Biochemist: The target is a bacterial nucleotidyltransferase, and its site is a mostly helical surface mixing hydrophobic and charged side chains. The starting binder is a 70-residue minibinder.

Target sequence: MPLDLSSLHKALAALKELAEKAENDAVMGQLDETLRKGIRAGVILYFEFTYELCWKLLKCWLEANQAKGMMLGITHKELFRLGAEHGLIDDPERWWFFHECRNRTSHTYNLEIAEEVYDAAIEFIPYAETLYAGLEQRNS

Starting binder: DDKKKLRREILDMIIKPLAELIDFIEDDDDDDDDEVLDFILGRAKIMKRIFKPEKDGNRDEAFDFFFAIV

Modelled complex:
């Protein structure tokens, strides 16, 4: 059964488009502080959405393509290692780093942490693109 | 005028995808991350509130909530 990747595609597109503006100093220089904060908050938020969709769709794919009992109670670390075994992700330890960044936004509230998660969100984009492309190819 | 066009473009990029993504995540029945999902959804709803044109409340205070709350 093919996976529905439409929500991941939309979340990743939203992350990419907003990150493009956020990384453009000329664009950011034209904005008031409220919009600059909004863009960076949006990048972090869409990173969180995109990450959630990535690991859940990876898990769904693995459940359909492995013995179903293997996936019961699987940890995120095990999920990423299994995803790497199937060639869907390249670097499971870096995926664990992104997992930790997602968790930091739910427990910590200072600007320094937000900037660190923002940087992680930018780095995450090509990892998410690789997973999306791998899942899309396997839907054929 | 160019600044207003850019401002509108940025607002659309932030707001436009939110409703569909919120609905998708809310329909998820994954037990493992309910607390994390609730946190993400709460922040998404705050973001929608901050940038809604009809809500002219203090956006700086709402951003403080977005970055500062548990």
């Amino acid at each position: 059964m093919p996976l529905d990747l439409s929500s991941l595609h939309k979340a990743l597109a939203a992350l990419k488009e907003l990150a493009e503006k956020a990384e453009n100093d000329a664009v950011m220089g034209q904005l008031d502080e409220t919009l600059r904060k909004g863009i960076r908050a949006g990048v972090i938020l869409y990173f969180e959405f995109t990450y959630e969709l990535c690991w859940k769709l990876l898990k769904c794919w693995l459940e359909a393509n492995q013995a179903k009992g293997m996936m019961l109670g699987i940890t995120h670390k095990e999920l990423f290692r299994l995803g790497a075994e199937h060639g869907l992700i390249d670097d499971p330890e870096r995926w664990w780093f992104f997992h930790e960044c997602r968790n930091r936004t739910s427990h910590t509230y200072n600007l320094e942490i937000a900037e660190e998660v923002y940087d992680a969100a930018i780095e995450f984009i090509p990892y998410a693109e690789t997973l999306y492309a791998g899942l899309e190819q396997r839907n054929s | 005028d160019d600044k207003k066009k850019l401002r509108r473009e940025i607002l659309d990029m932030i707001i436009k995808p939110l409703a569909e993504l919120i609905d998708f995540i809310e329909d998820d029945d994954d037990d493992d991350d309910d607390e994390v999902l609730d946190f993400i959804l709460g922040r998404a709803k705050i973001m929608k509130r901050i940038f809604k044109p009809e809500k002219d409340g203090n956006r700086d205070e709402a951003f403080d909530f977005f970055f500062a709350i548990v």

Structural biologist: Every structure and every effect on binding here is a model's prediction, with nothing measured. Each variant mutates the parent, meaning the best binder so far, and the residues it contacts are the target's.

Biochemist: Binder Arg7 forms a salt bridge with target Asp32 and, like binder Leu11, touches Leu35. What is the impact of R7K/L11P?

Structural biologist: Predicted binding strength is essentially unaffected. Both new residues reach Leu35, and the salt bridge goes, so it seems dispensable here.

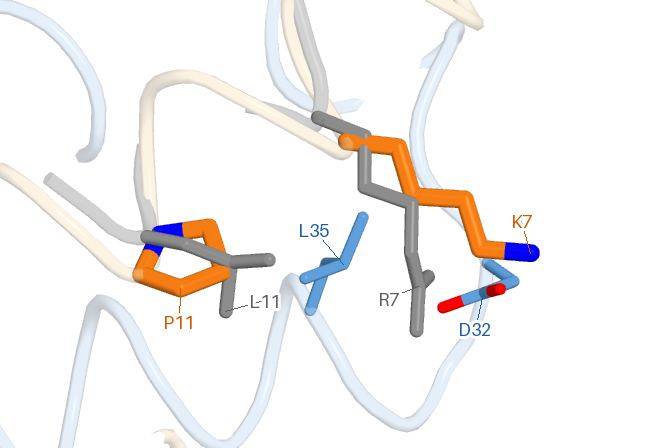
R7K/L11P near Asp32 and Leu35, with old side chains gray, new ones orange and target residues blue. Throughout, dashed lines are the polar contacts of just the one model drawn; some don't hold up in repeat predictions, and the text doesn't count them.

Biochemist: Ala44, in the binder's second helix, sits against Leu45 and Phe49. What does A44I do?

Structural biologist: It impairs predicted binding, and the binder cannot be placed reliably. Branched isoleucine probably needs more room than this spot offers.

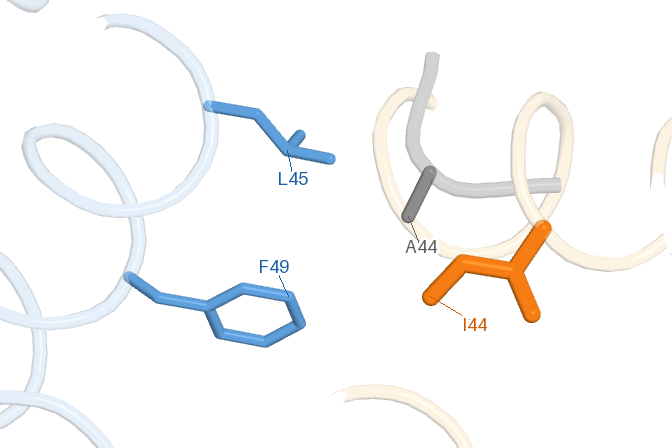
A44I beside target Leu45 and Phe49.

Biochemist: Binder Leu6 touches Gln30 and Leu31, and Phe39 touches Ser106. Is L6Q/F39Y bad news?

Structural biologist: Neither good nor bad, as modelled. Gln6 keeps Leu31 and Tyr39 keeps Ser106, suggesting both positions tolerate more polarity.

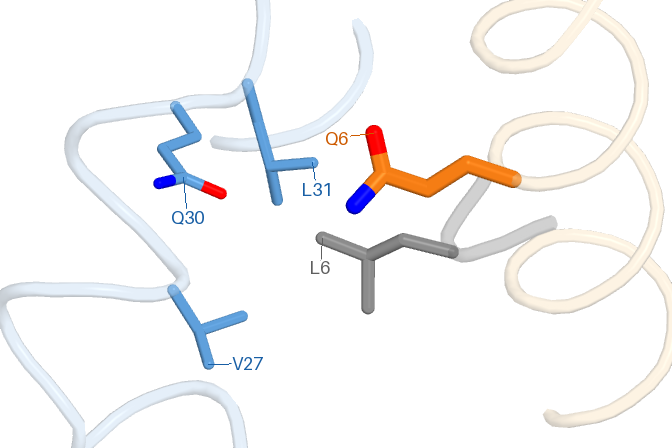
L6Q with target Val27, Gln30 and Leu31.

Biochemist: Binder Ile25 meets Phe49 and Leu53, while Val36 meets Arg102. Is I25P/V36L a better binder than the parent?

Structural biologist: It is predicted to be poorer, with no dependable binding geometry. Proline may disrupt the first helix, though either mutation could be responsible.

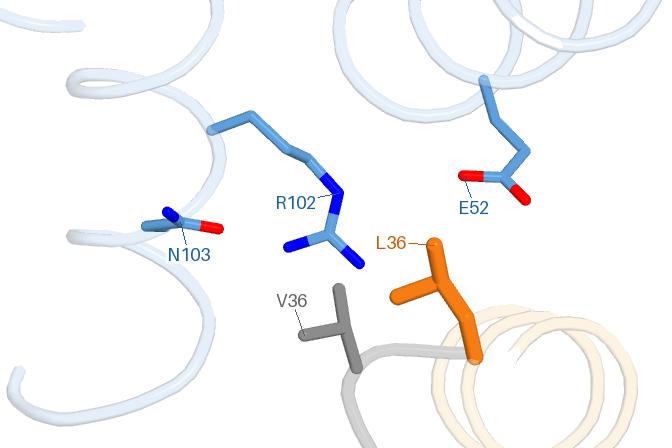
V36L near target Glu52, Arg102 and Asn103.

Biochemist: Binder Phe51 grazes Leu35 and Gly38, and Ile69 has no lasting partner. Does F51R/I69V make it stick better?

Structural biologist: No, predicted binding worsens and the placement becomes uncertain. A charge facing that nonpolar patch is a plausible cause, but the mutations aren't separated.

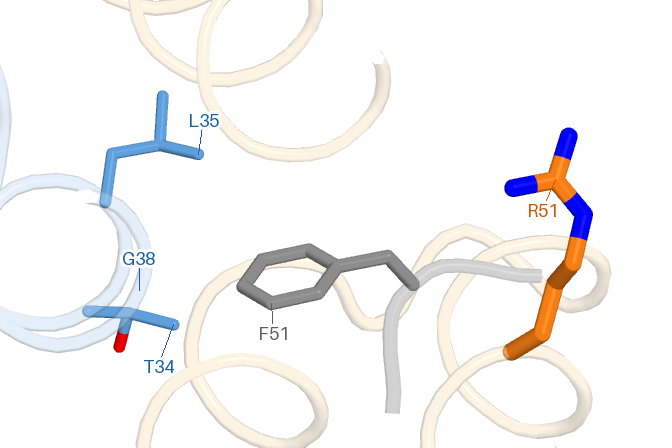
F51R, laid onto the parent's pose, near target Thr34, Leu35 and Gly38.

Biochemist: Back to binder Val36 against Arg102, and Phe39 against Ser106. How does V36E/F39H affect binding strength?

Structural biologist: The prediction hardly moves. Glu36 gains a salt bridge with Arg102 and a hydrogen bond to Ser106, while His39 only brushes Ser106. Repulsion from nearby target Glu52 may cancel the gains.

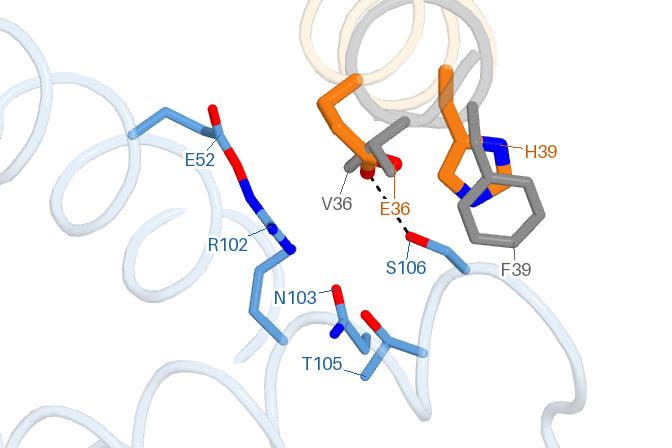
V36E/F39H among target Glu52, Arg102 and Ser106.

Biochemist: Binder Leu18 rests on Tyr46, and Phe66 on Ala41. What does L18F/F66L do?

Structural biologist: It impairs modelled binding, leaving no trustworthy complex. A ring at 18 might crowd Tyr46, although the second mutation could contribute.

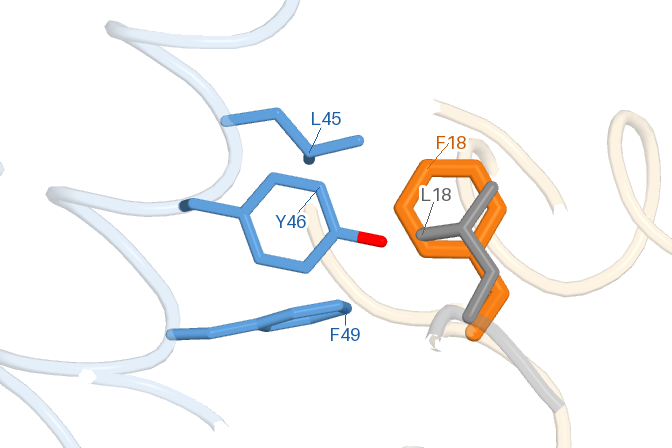
L18F beside target Leu45, Tyr46 and Phe49.

Biochemist: Take Phe66 alone, in the binder's tail against Ala41. Is F66D bad news?

Structural biologist: It's good news in the prediction, and this becomes the parent. Asp66 has no steady partner, but binder Phe65 now meets Lys37 and Ile69 takes over Ala41. Presumably an aspartate that prefers water lets the tail settle differently.

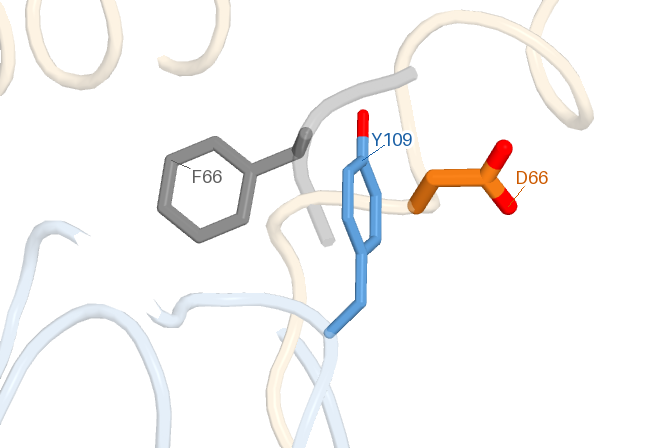
F66D near target Tyr109, with the old binder laid onto the new pose.

Biochemist: Binder Lys3 skims Gln30, and Val36 now touches Arg102 and Asn103. Is K3R/V36P the better binder?

Structural biologist: They're computed to be on par. Arg3 still skims Gln30, and Pro36 keeps both partners and adds Ser106. Proline is probably tolerated this early in the helix.

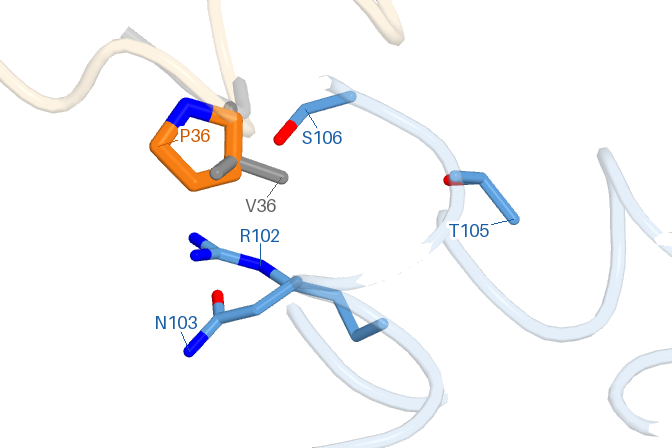
V36P with target Arg102, Asn103 and Ser106.

Biochemist: The binder's last residue, Val70, touches Leu111. Does V70S improve binding?

Structural biologist: No, it makes predicted binding worse. Ser70 finds no stable contact, and binder Met47 loses Leu45. The tail likely needs a hydrophobic tip to hold it down.

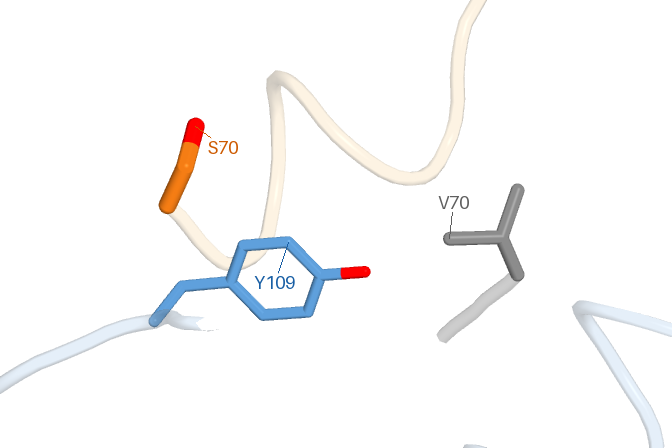
V70S near target Tyr109, with the old binder laid onto the new pose.

Biochemist: Met47, in the binder's second helix, lies against Ala41 and Leu45. What is the impact of M47L?

Structural biologist: Predicted binding strength decreases. Leu47 touches Gly38 and Ala41 but misses Leu45, and binder Leu18 loses Tyr46. Flexible, unbranched methionine seems to fit this surface better.

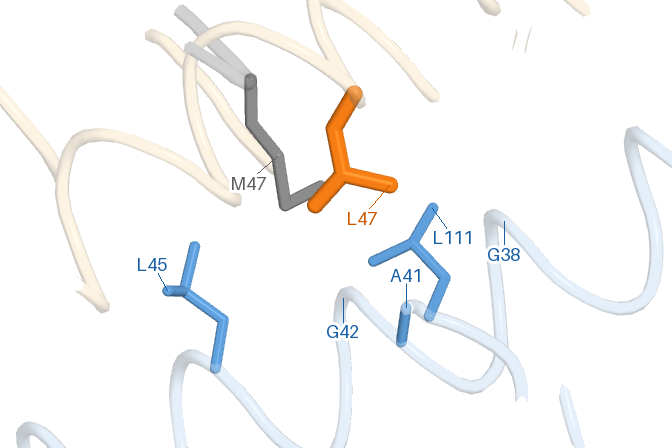
M47L with target Gly38, Ala41 and Leu45.

Biochemist: Pro17, within the binder's first helix, touches Ala14 and Tyr46. Asp60 has no steady partner. What does P17L/D60V do?

Structural biologist: It greatly enhances predicted binding and becomes the parent. Leu17 keeps both contacts and adds Leu18, and the backbone at binder positions 17 and 21 hydrogen-bonds to Tyr46, replacing a bond from 14. Val60 stays off the target. Removing proline plausibly regularizes the helix, though neither mutation is tested alone.

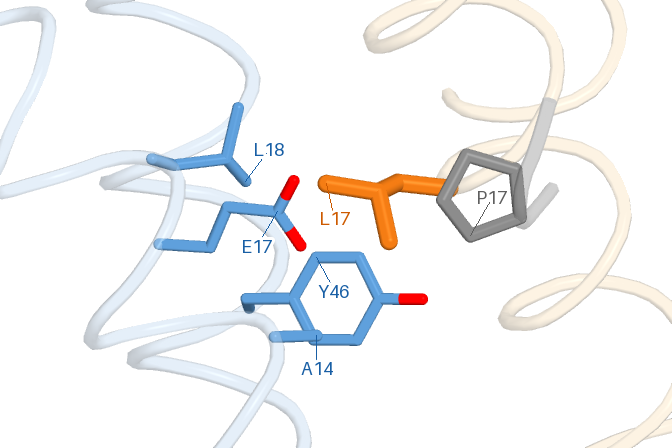
P17L with target Ala14, Leu18 and Tyr46, the old binder laid onto the new pose.

Biochemist: Binder Arg7 pairs with Asp32 and touches Leu35. Val70 now meets Thr108 and Tyr109, with backbone hydrogen bonds to Tyr109 and Asn110. Is R7T/V70L bad news?

Structural biologist: Neither good nor bad, by prediction. Thr7 retains Leu35 and Leu70 retains Tyr109. The salt bridge and backbone bonds vanish, so nonpolar contact may suffice.

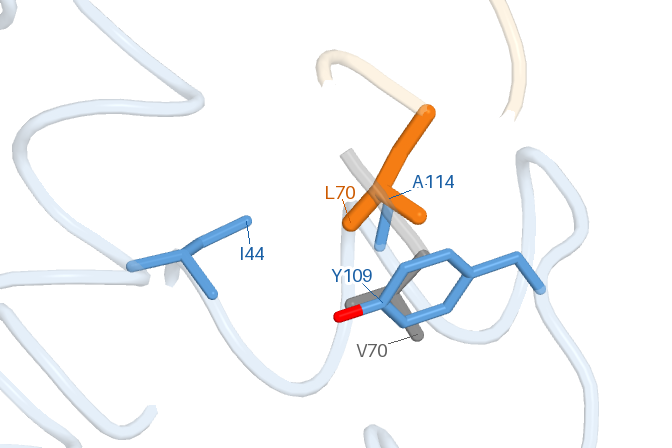
V70L near target Ile44, Tyr109 and Ala114, with the old binder laid onto the new pose.

Biochemist: Binder Ile10 contacts Lys21, Leu31 and Ile39. Loop residue Asp34 pairs with Lys56 but sits near Glu52. Does I10V/D34P beat the parent?

Structural biologist: They're on par in the model. Val10 keeps the hydrophobic partners and drops Lys21. Pro34 leaves the target, shedding an attraction and a repulsion that perhaps balance.

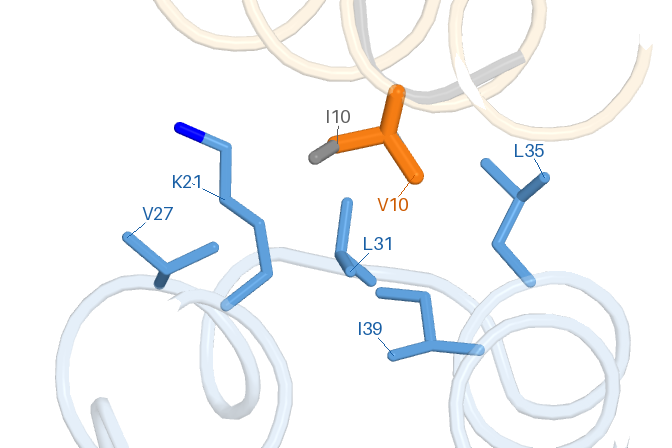
I10V with target Lys21, Leu31 and Ile39.

Biochemist: Binder Leu11 touches Leu35, and Leu17 meets Ala14, Leu18 and Tyr46. Does L11E/L17V make it stick better?

Structural biologist: Predicted binding stays roughly where it was. Glu11 still reaches Leu35, and Val17 preserves leucine's contacts, backbone bond included. That suggests leucine itself isn't essential at 17.

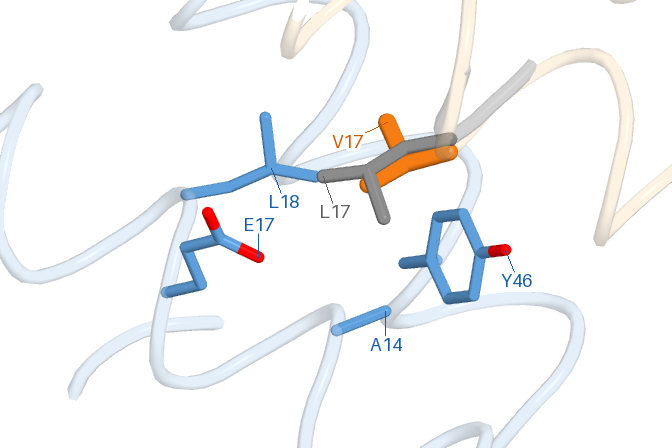
L17V beside target Ala14, Leu18 and Tyr46.

Biochemist: Binder Met13 lies along Glu17 and Lys21, and Ile69 touches Lys37 and Ala41. What is the impact of M13E/I69F?

Structural biologist: Computed binding strength decreases. Glu13 forms a salt bridge with Lys21 but leaves Glu17, Phe69 trades Lys37 for Tyr109, and binder Leu6 loses Val27 and Leu31. The first helix may be shifting, and I can't assign that to one mutation.

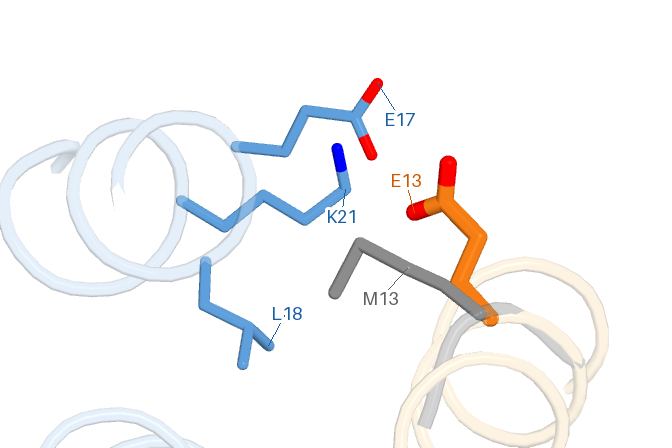
M13E near target Glu17, Leu18 and Lys21.

Biochemist: Binder Ile10 meets Lys21, Leu31 and Ile39, and Phe24 meets Lys10 and Phe49. What does I10M/F24M do?

Structural biologist: It enhances predicted binding, giving a new parent. Both methionines keep the old partners, with Met10 adding Val27 and Met24 adding Ala11 and Tyr46. Flexible chains probably follow the surface more closely, though their shares are unknown.

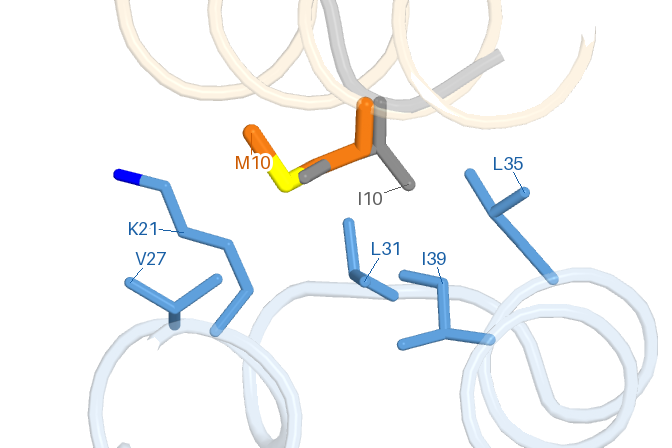
I10M among target Lys21, Val27, Leu31 and Ile39.

Biochemist: Binder Met13 now touches Glu17, Lys21 and Ile39. Arg43 lies on Leu45 and pairs with Glu48. Is M13L/R43F bad news?

Structural biologist: Yes, predicted binding is far worse, with no credible docking. Phenylalanine cannot pair with Glu48, and leucine lacks methionine's reach, so either could be the cause.

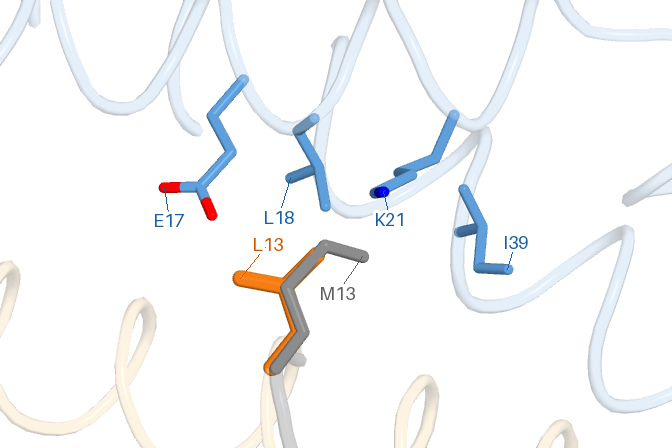
M13L with target Glu17, Lys21 and Ile39.

Biochemist: Binder Arg7 pairs with Asp32, and loop residue Asp30 with Lys56. Is R7V/D30S a better binder than the parent?

Structural biologist: It is predicted to be much poorer, and its position is unresolved. Neither new side chain can form a salt bridge. Earlier variants give up the Asp32 bridge harmlessly, so losing Asp30, or both together, may matter more.

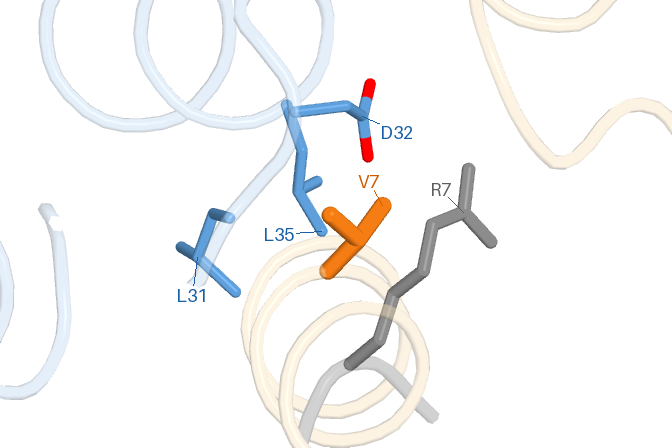
R7V, laid onto the parent's pose, near target Leu31, Asp32 and Leu35.

Biochemist: Which design is best overall?

Structural biologist: The one carrying I10M/P17L/F24M/D60V/F66D. Its interface is modelled confidently, and its predicted binding is far better than at the start.

Final binder: DDKKKLRREMLDMIIKLLAELIDMIEDDDDDDDDEVLDFILGRAKIMKRIFKPEKDGNRVEAFDFDFAIV

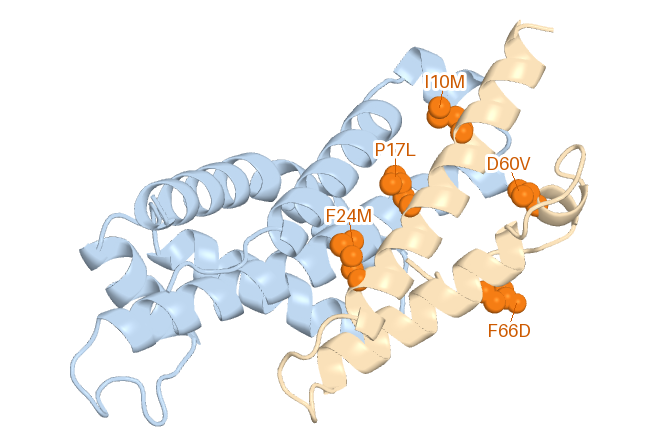
The final complex, with the target pale blue, the binder pale orange and side chains differing from the start as orange spheres.

Biochemist: So what does this target want from a binder?

Structural biologist: The predictions favor a first helix with a long hydrophobic face: methionine at 10 against target Val27, Leu31 and Ile39, methionine retained at 13, leucine or valine at 17, and Leu21 and Met24 against target Tyr46 and Phe49. In the second helix they favor small Ala44, flexible Met47 and Phe51 facing the nonpolar stretch from target Leu35 to Phe49. Binder Arg43 and Asp30 look worth keeping opposite Glu48 and Lys56, though that rests on double mutations. The tail does best with aspartate at 66 and a hydrophobic residue at 70, while binder positions 11, 36 and 39 are fairly permissive.

The predictions argue against bulk at 44, leucine at 47 and serine at 70, and less certainly against proline at 17 or 25, a ring at 18 and a charge at 51. An added salt bridge is no guarantee of a gain, and close nonpolar fit appears to count for more.